Redesigning a minibinder against an Hpt domain-containing protein

Our target was an Hpt domain-containing protein, with this sequence: MIFVKADIDPELVSLIPDFIKYTLLDYEKLSSFYKLNDIGGMSSVCHTILGSAKSYGFFQLDQIVFNLQKALKDGDEDSLQKWFETLSRYAEFLKEQYC

The starting binder was: PSLEELKKLNYDPNWSKERKVAYFSRKRDQFGEYIDNLPGSQLPKKERSRRILGVVAHTIFPLSQSDQPKYVGARVVEALRALIRVLSQ

This is the structural model for those sequences.
């Protein structure tokens, strides 16, 4: 996946710094659960991110986390690893573009 | 309710978390109804407003669990004001 900048509504620009901060904190929680193989913890964090990403215009984040959550539900370990690695690269992209 | 009524944000930062959640959830639901009743000739405004309403809902969600309810409430107000600006265009 080639990462592109989010489609941010001009009226929401002032809310983006907090969104990025808390999304990166959620990523760190998800990473910790992934290392512990805590499927329930990972699913809970995925649900949190999916509640906001599309509304803020972060469509790639929404797609990545949706596929991650689907892999968790299906018990598909190969997809889980793939989408977690994709999310990790996306988190670095967020740090580079918005921090 | 009319846009002129919905625009009145009589929010008190010193309210309890529970009262803040109830107030903002009612506002979210009222704005949702107003947006749903916008005519099809305003479809771009309607879709934009629905998306910002999603941000409003997201800013409300952590309020009941926050140890900083005044800060979180202020962010909800900011999101509601953005929605009002778009709906007022």
């Amino acid at each position: 996946m080639i990462f592109v900048k989010a489609d941010i509504d001009p009226e929401l620009v002032s809310l983006i710094p907090d969104f990025i901060k808390y999304t990166l904190l959620d990523y760190e929680k998800l990473s910790s659960f992934y290392k512990l193989n805590d499927i329930g913890g990972m699913s809970s964090v995925c649900h949190t991110i999916l509640g906001s990403a599309k509304s803020y215009g972060f469509f790639q984040l929404d797609q990545i986390v949706f596929n991650l959550q689907k892999a968790l539900k299906d018990g598909d370990e190969d997809s889980l690893q793939k989408w977690f690695e994709t999310l990790s690269r996306y988190a670095e992209f967020l740090k580079e573009q918005y921090c | 309710p009319s846009l002129e009524e919905l625009k009145k944000l009589n929010y008190d930062p010193n309210w309890s978390k529970e009262r803040k959640v109830a107030y903002f959830s009612r506002k979210r639901d009222q704005f949702g109804e107003y947006i749903d009743n916008l005519p099809g000739s305003q479809l771009p405004k309607k879709e934009r407003s629905r998306r910002i309403l999603g941000v409003v809902a997201h800013t409300i969600f952590p309020l009941s669990q926050s140890d900083q309810p005044k800060y979180v409430g202020a962010r909800v107000v900011e999101a509601l004001r953005a929605l009002i600006r778009v709906l007022s265009q």

Every structure and binding effect here was inferred by computation, not observed.

The first step changed binder Arg75 to Phe. From helix 4, the arginine had formed a salt bridge with target Asp18, rested against Leu15 and hydrogen-bonded to the Ser14 backbone. The swap was predicted to leave a weaker binder. The ring lay against target Leu15 and Asp18 without those polar bonds, and binder His58 shifted from target Tyr56 to Gly51. A nonpolar ring was probably a poor neighbour for the aspartate.

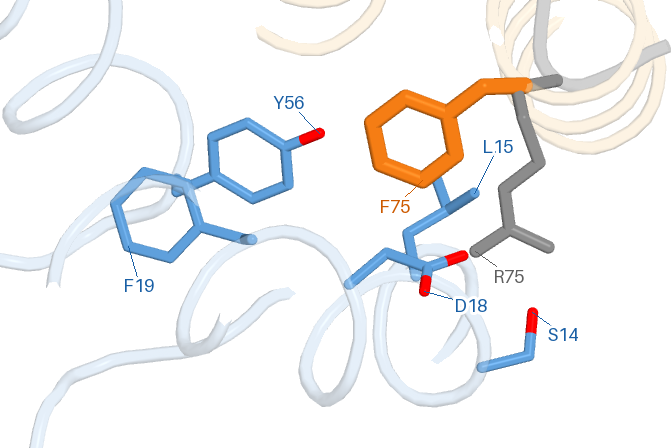
Arg75 to Phe, with the old side chain gray, the new one orange, and target residues including Ser14, Leu15 and Asp18 blue. Dashes in these pictures mark polar contacts in a single prediction; the text goes by what most predictions agree on, which may be fewer bonds.

Back on the starting design, the next step combined Arg48 to Gln, Ile52 to Glu and Arg85 to Lys. The arginines had paired with target Asp9 and Glu11 respectively, and the isoleucine had touched Leu12. In the predictions, this variant ranked far below the current lead. No reliable binding arrangement emerged. Placing a negative charge beside leucine, near an acidic stretch, may have hurt, though the mutations could not be separated.

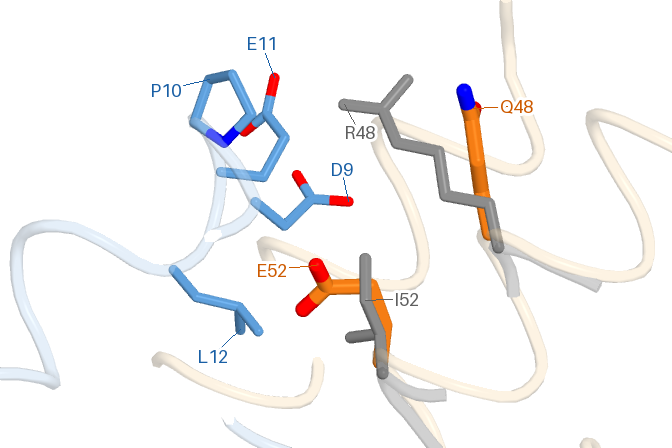
Arg48 to Gln and Ile52 to Glu, overlaid on the earlier complex near target Asp9, Glu11 and Leu12.

Then came Arg75 to Tyr, again replacing the arginine that met target Ser14, Leu15 and Asp18. This mutation was expected to lower affinity. The tyrosine touched target Leu15 and Asp18 and hydrogen-bonded to Tyr56 and the Leu15 backbone, while binder His58 lost its own bond to target Tyr56. Apparently the new bonds did not repay what was lost.

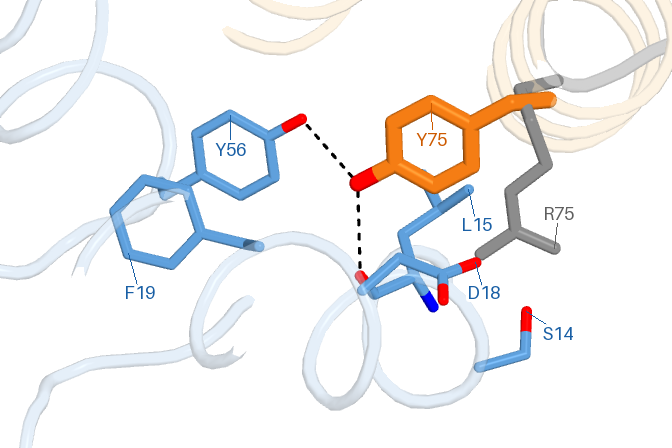
Arg75 to Tyr, beside target Leu15, Asp18 and Tyr56.

The following step made Arg51 to Leu, Gly54 to Ser and Arg75 to Phe. On helix 3, binder Arg51 had held target Asp7 by a salt bridge and a backbone hydrogen bond while leaning on Ser55 and Phe59. The glycine had grazed target Ser55, and Arg75 had paired with target Asp18. The result was a far weaker predicted binder, with no dependable placement on the target. Since Phe75 alone had cost less, the helix 3 mutations probably added to the damage.

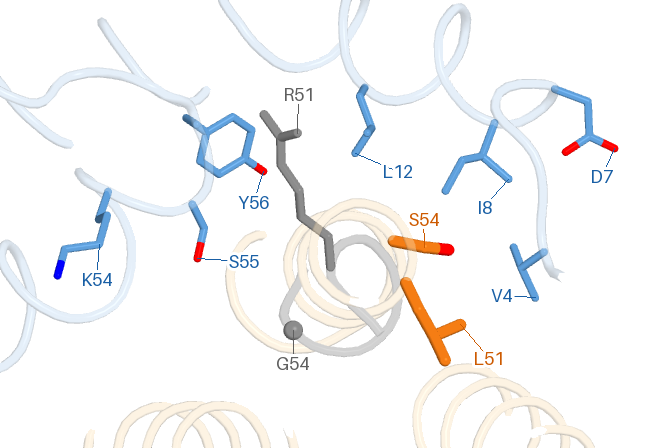
Arg51 to Leu and Gly54 to Ser, near target Asp7, Ser55 and Tyr56.

Next were Arg51 to Ile, Ile52 to Met and Val55 to Leu. The arginine had gripped target Asp7, the isoleucine had met Leu12, and the valine had nestled among Leu12, Ser55 and Tyr56. This binder was computed to rank far below the current lead. Its position on the target was uncertain, so lost charge pairing and crowding were only possible explanations.

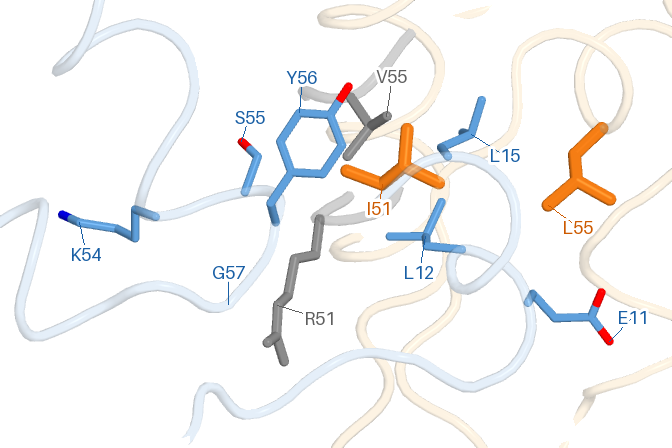
Arg51 to Ile and Val55 to Leu, superimposed on the earlier complex near target Leu12, Ser55 and Tyr56.

Another step joined Arg48 to Lys, Arg75 to Ala and Glu78 to Lys. The arginines had paired with target Asp9 and Asp18, while the glutamate had hydrogen-bonded to Ser14 and touched Leu15. Together these were expected to lower affinity sharply. Binder Lys48 kept the salt bridge, but Ala75 only brushed target Leu15, and Lys78 touched that leucine without bonding to target Ser14. The thinned helix 4 contacts seemed the likelier cause.

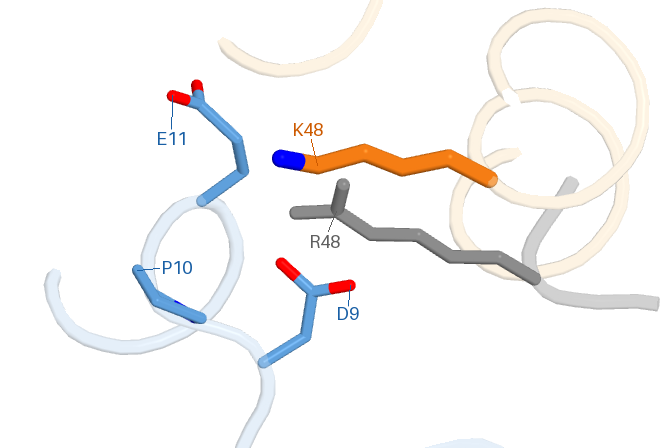
Arg48 to Lys, beside target Asp9, Pro10 and Glu11.

The next step brought Arg51 to Leu, Val55 to Ile and His58 to Leu. The arginine had held target Asp7, the valine had sat against Leu12, Ser55 and Tyr56, and the histidine had touched Ser52 and hydrogen-bonded to Tyr56. These swaps left a much weaker binder in the modelling. The isoleucine preserved the valine's contacts, but both leucines hardly reached the target, suggesting that the missing polar bonds mattered.

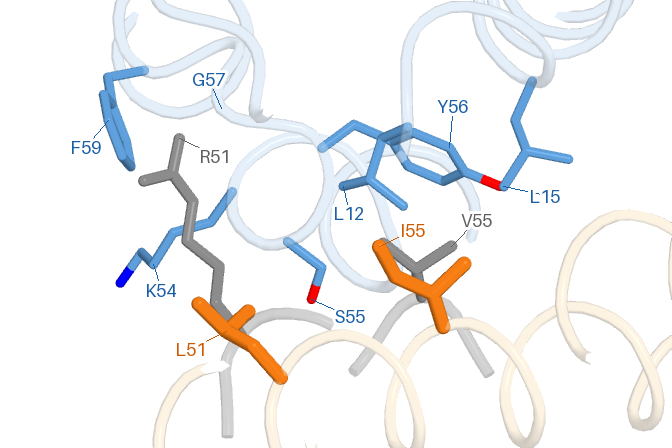
Val55 to Ile and Arg51 to Leu, near target Leu12, Ser55, Tyr56 and Phe59.

Then came Glu33 to Asp, Thr59 to Ile and Arg75 to Lys. The glutamate, on helix 2, had made no lasting target contact, the threonine had skimmed target Tyr56, and the arginine had engaged Ser14, Leu15 and Asp18. With these, the binder was predicted to rank above the current lead, and all three were carried forward. Binder Ile59 and Lys75 both lay against target Leu15, and binder Tyr71 settled against target Asp18, while the new aspartate stayed out of the interface. Better nonpolar cover of the leucine may have outweighed losing the arginine's polar bonds, but no mutation was tested alone.

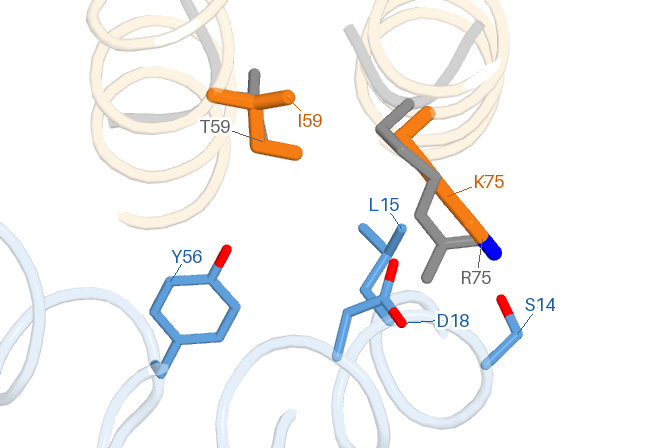
Arg75 to Lys and Thr59 to Ile, near target Leu15, Asp18 and Tyr56.

On that design, a step made Arg51 to Met, Tyr71 to Ser and Arg85 to Gly. The old residues had bonded to target Asp7, Asp18 and Glu11, respectively. Affinity was expected to fall steeply. The methionine rested on target Ser55 and Phe59 without holding Asp7, the serine and glycine made no stable contact, and binder Ile59 left target Leu15. Giving up partners for several acidic residues probably contributed.

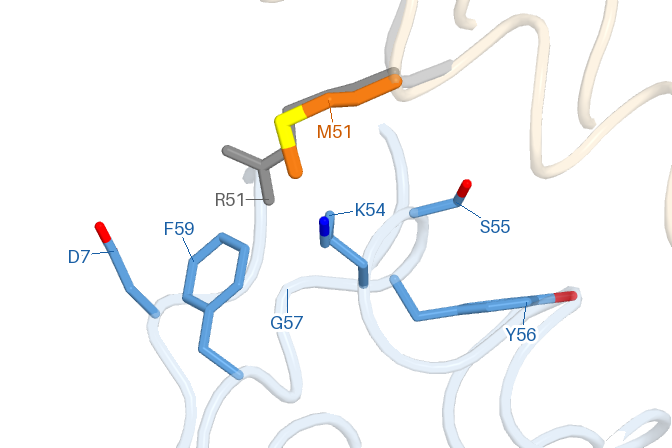
Arg51 to Met, beside target Asp7, Ser55 and Phe59.

Arg51 to Tyr was then tried alone, replacing the partner of target Asp7. The swap gave a far weaker predicted binder. The complex could not be modelled with confidence, but this isolated mutation suggested that the site needed a long, positive side chain able to reach the aspartate.

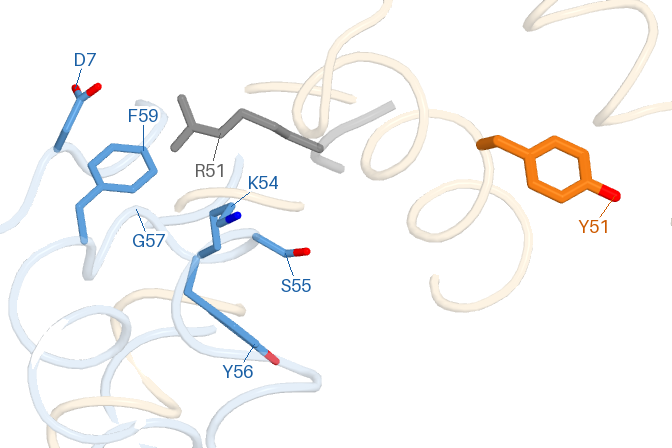
Arg51 to Tyr, overlaid on the earlier complex near target Asp7, Ser55 and Phe59.

The next step combined Val55 to Ser, Ala79 to Val and Arg85 to Ile. The valine had contacted target Leu12, Ser55 and Tyr56, the alanine had just reached Leu15, and the arginine had paired with Glu11. The computed ranking fell far below the current lead. No trustworthy arrangement was found, leaving lost nonpolar contact and a lost salt bridge as plausible guesses.

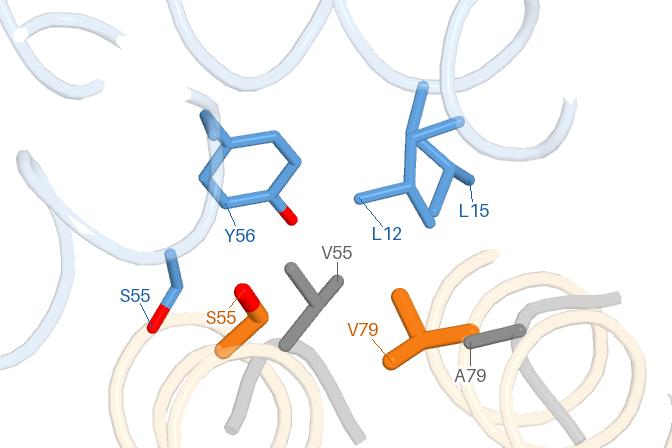
Binder Val55 to Ser and Ala79 to Val, near target Leu12, Leu15 and Tyr56.

Tyr71 to Ser followed on its own. The tyrosine had lain against target Asp18 and hydrogen-bonded to it. This mutation was expected to reduce affinity. The serine, probably too short, made no steady contact. Binder Lys75 picked up a salt bridge with target Asp18, which apparently could not make up for the tyrosine.

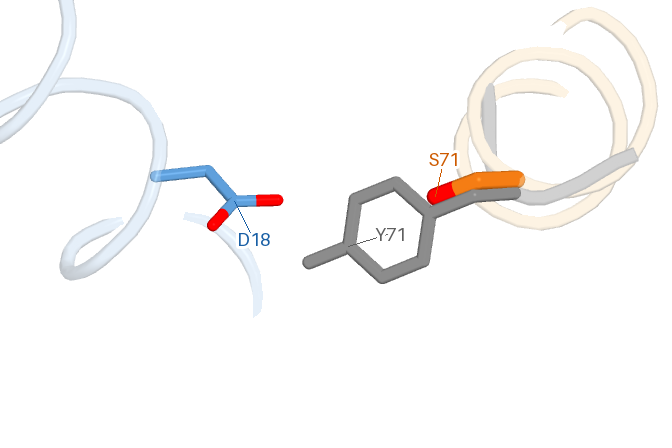
Tyr71 to Ser, with target Asp18.

Then came Pro62 to Arg, at a helix 3 position that had made no consistent contact with the target. The swap was predicted to give a stronger binder, and it became the current lead. The arginine lay along target Tyr22 and formed a salt bridge with Asp26. Binder Phe61 also met target Thr48, and binder Arg51 gained a hydrogen bond to the target's Ser55 backbone. The wider interface likely explained the gain, though removing a proline from the helix may also have helped.

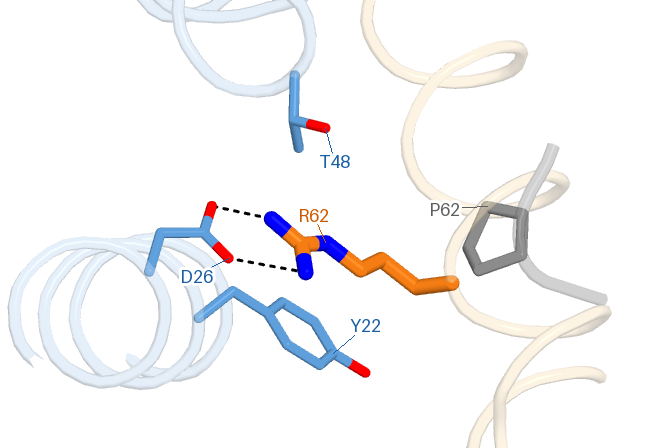
Pro62 to Arg, near target Tyr22, Asp26 and Thr48.

From there, a step made Arg62 to Tyr, Lys75 to Arg and Ala82 to Thr. The arginine had engaged target Tyr22 and Asp26, the lysine Leu15, and the alanine Glu11. This variant was predicted to rank far below the current lead. Each replacement kept those neighbours, but the salt bridge to target Asp26 became a hydrogen bond. Binder Arg51 lost its bond to target Ser55, and binder Arg85 no longer lay against target Glu11. Losing the charge at position 62 may have mattered, although these modest changes did not fully explain so large a drop.

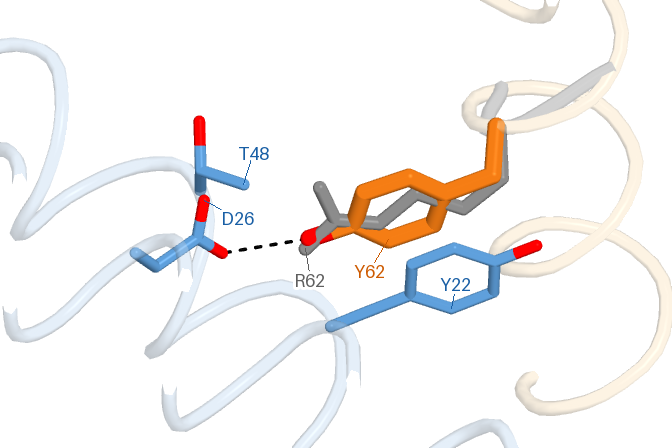
Arg62 to Tyr, near target Tyr22, Asp26 and Thr48.

Next was Arg50 to Lys, at a helix 3 residue with no regular partner on the target. It was expected to leave affinity about intact, and was not kept. The lysine found no partner either, so this charge-preserving swap probably had little to disturb.

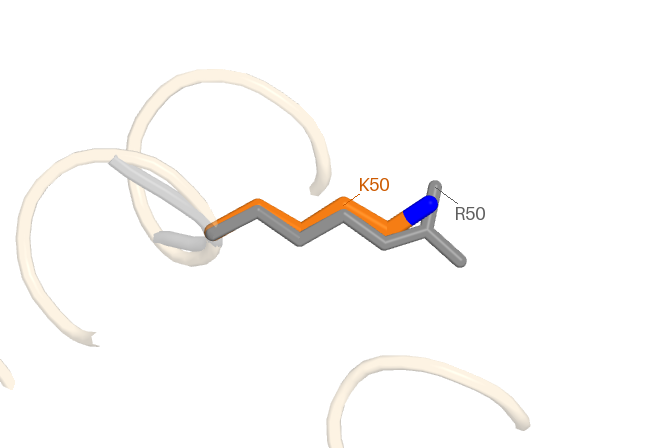
Arg50 to Lys, with no target residue near enough to draw.

Another step joined Val55 to Phe, Arg62 to Val and Lys75 to Tyr. The valine had fitted against target Leu12, Ser55 and Tyr56, the arginine against Tyr22 and Asp26, and the lysine against Leu15. These swaps left a far weaker binder by prediction, with no convincing docked structure. Crowding by the rings and removal of the salt bridge to target Asp26 were both possible causes.

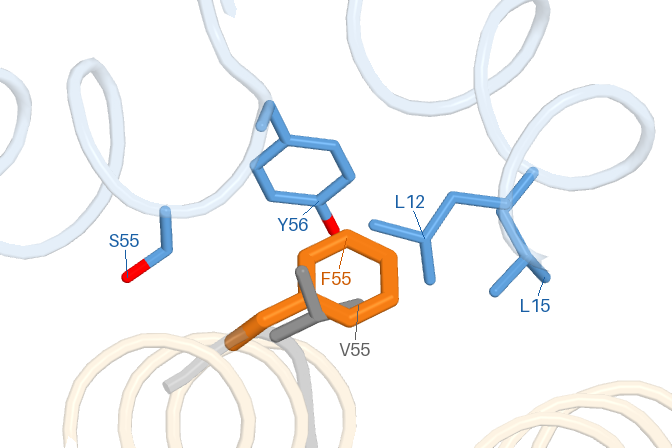
Val55 to Phe, superimposed on the earlier complex near target Leu12, Leu15, Ser55 and Tyr56.

Ala82 to Gly replaced a helix 4 residue that had rested against target Glu11. With it, the binder was computed to rank alongside the current lead, which stayed in place. The glycine scarcely reached the glutamate, suggesting that the alanine's methyl group had contributed little.

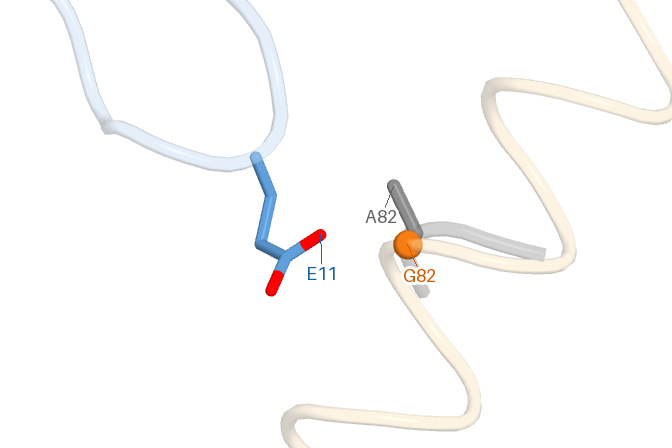
Ala82 to Gly, with target Glu11.

The best design overall carried Glu33 to Asp, Thr59 to Ile, Pro62 to Arg and Arg75 to Lys. It was predicted to bind far better than the start, through a confidently modelled interface. Its sequence was: PSLEELKKLNYDPNWSKERKVAYFSRKRDQFGDYIDNLPGSQLPKKERSRRILGVVAHIIFRLSQSDQPKYVGAKVVEALRALIRVLSQ

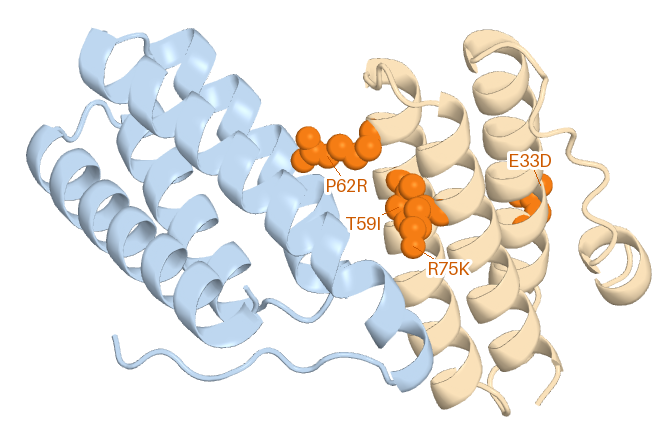
The final complex, with the target pale blue, the binder pale orange and side chains that differ from the start as orange spheres.

So what did this target want? The predictions favored positive side chains on helices 3 and 4 facing its acidic residues: binder Arg48, Arg51, Arg62 and Arg85 opposite target Asp9, Asp7, Asp26 and Glu11, respectively. Single mutations supported Arg51 and Arg62, along with Tyr71 as the partner of target Asp18.

Between those anchors, the favored design laid nonpolar Ile52, Val55 and Ile59 over the target's Leu12, Leu15 and Tyr56, with binder Lys75 alongside. Binder His58 and Glu78 supplied hydrogen bonds to target Tyr56 and Ser14. The evidence for these choices came from combined mutations, so it was less direct.

The predictions tolerated lysine at binder position 50 and glycine at 82. They argued against replacing Arg51 with an uncharged residue, shortening Tyr71 or putting an aromatic ring at 75, and, more tentatively, against acidic, polar or bulkier replacements for Ile52 and Val55.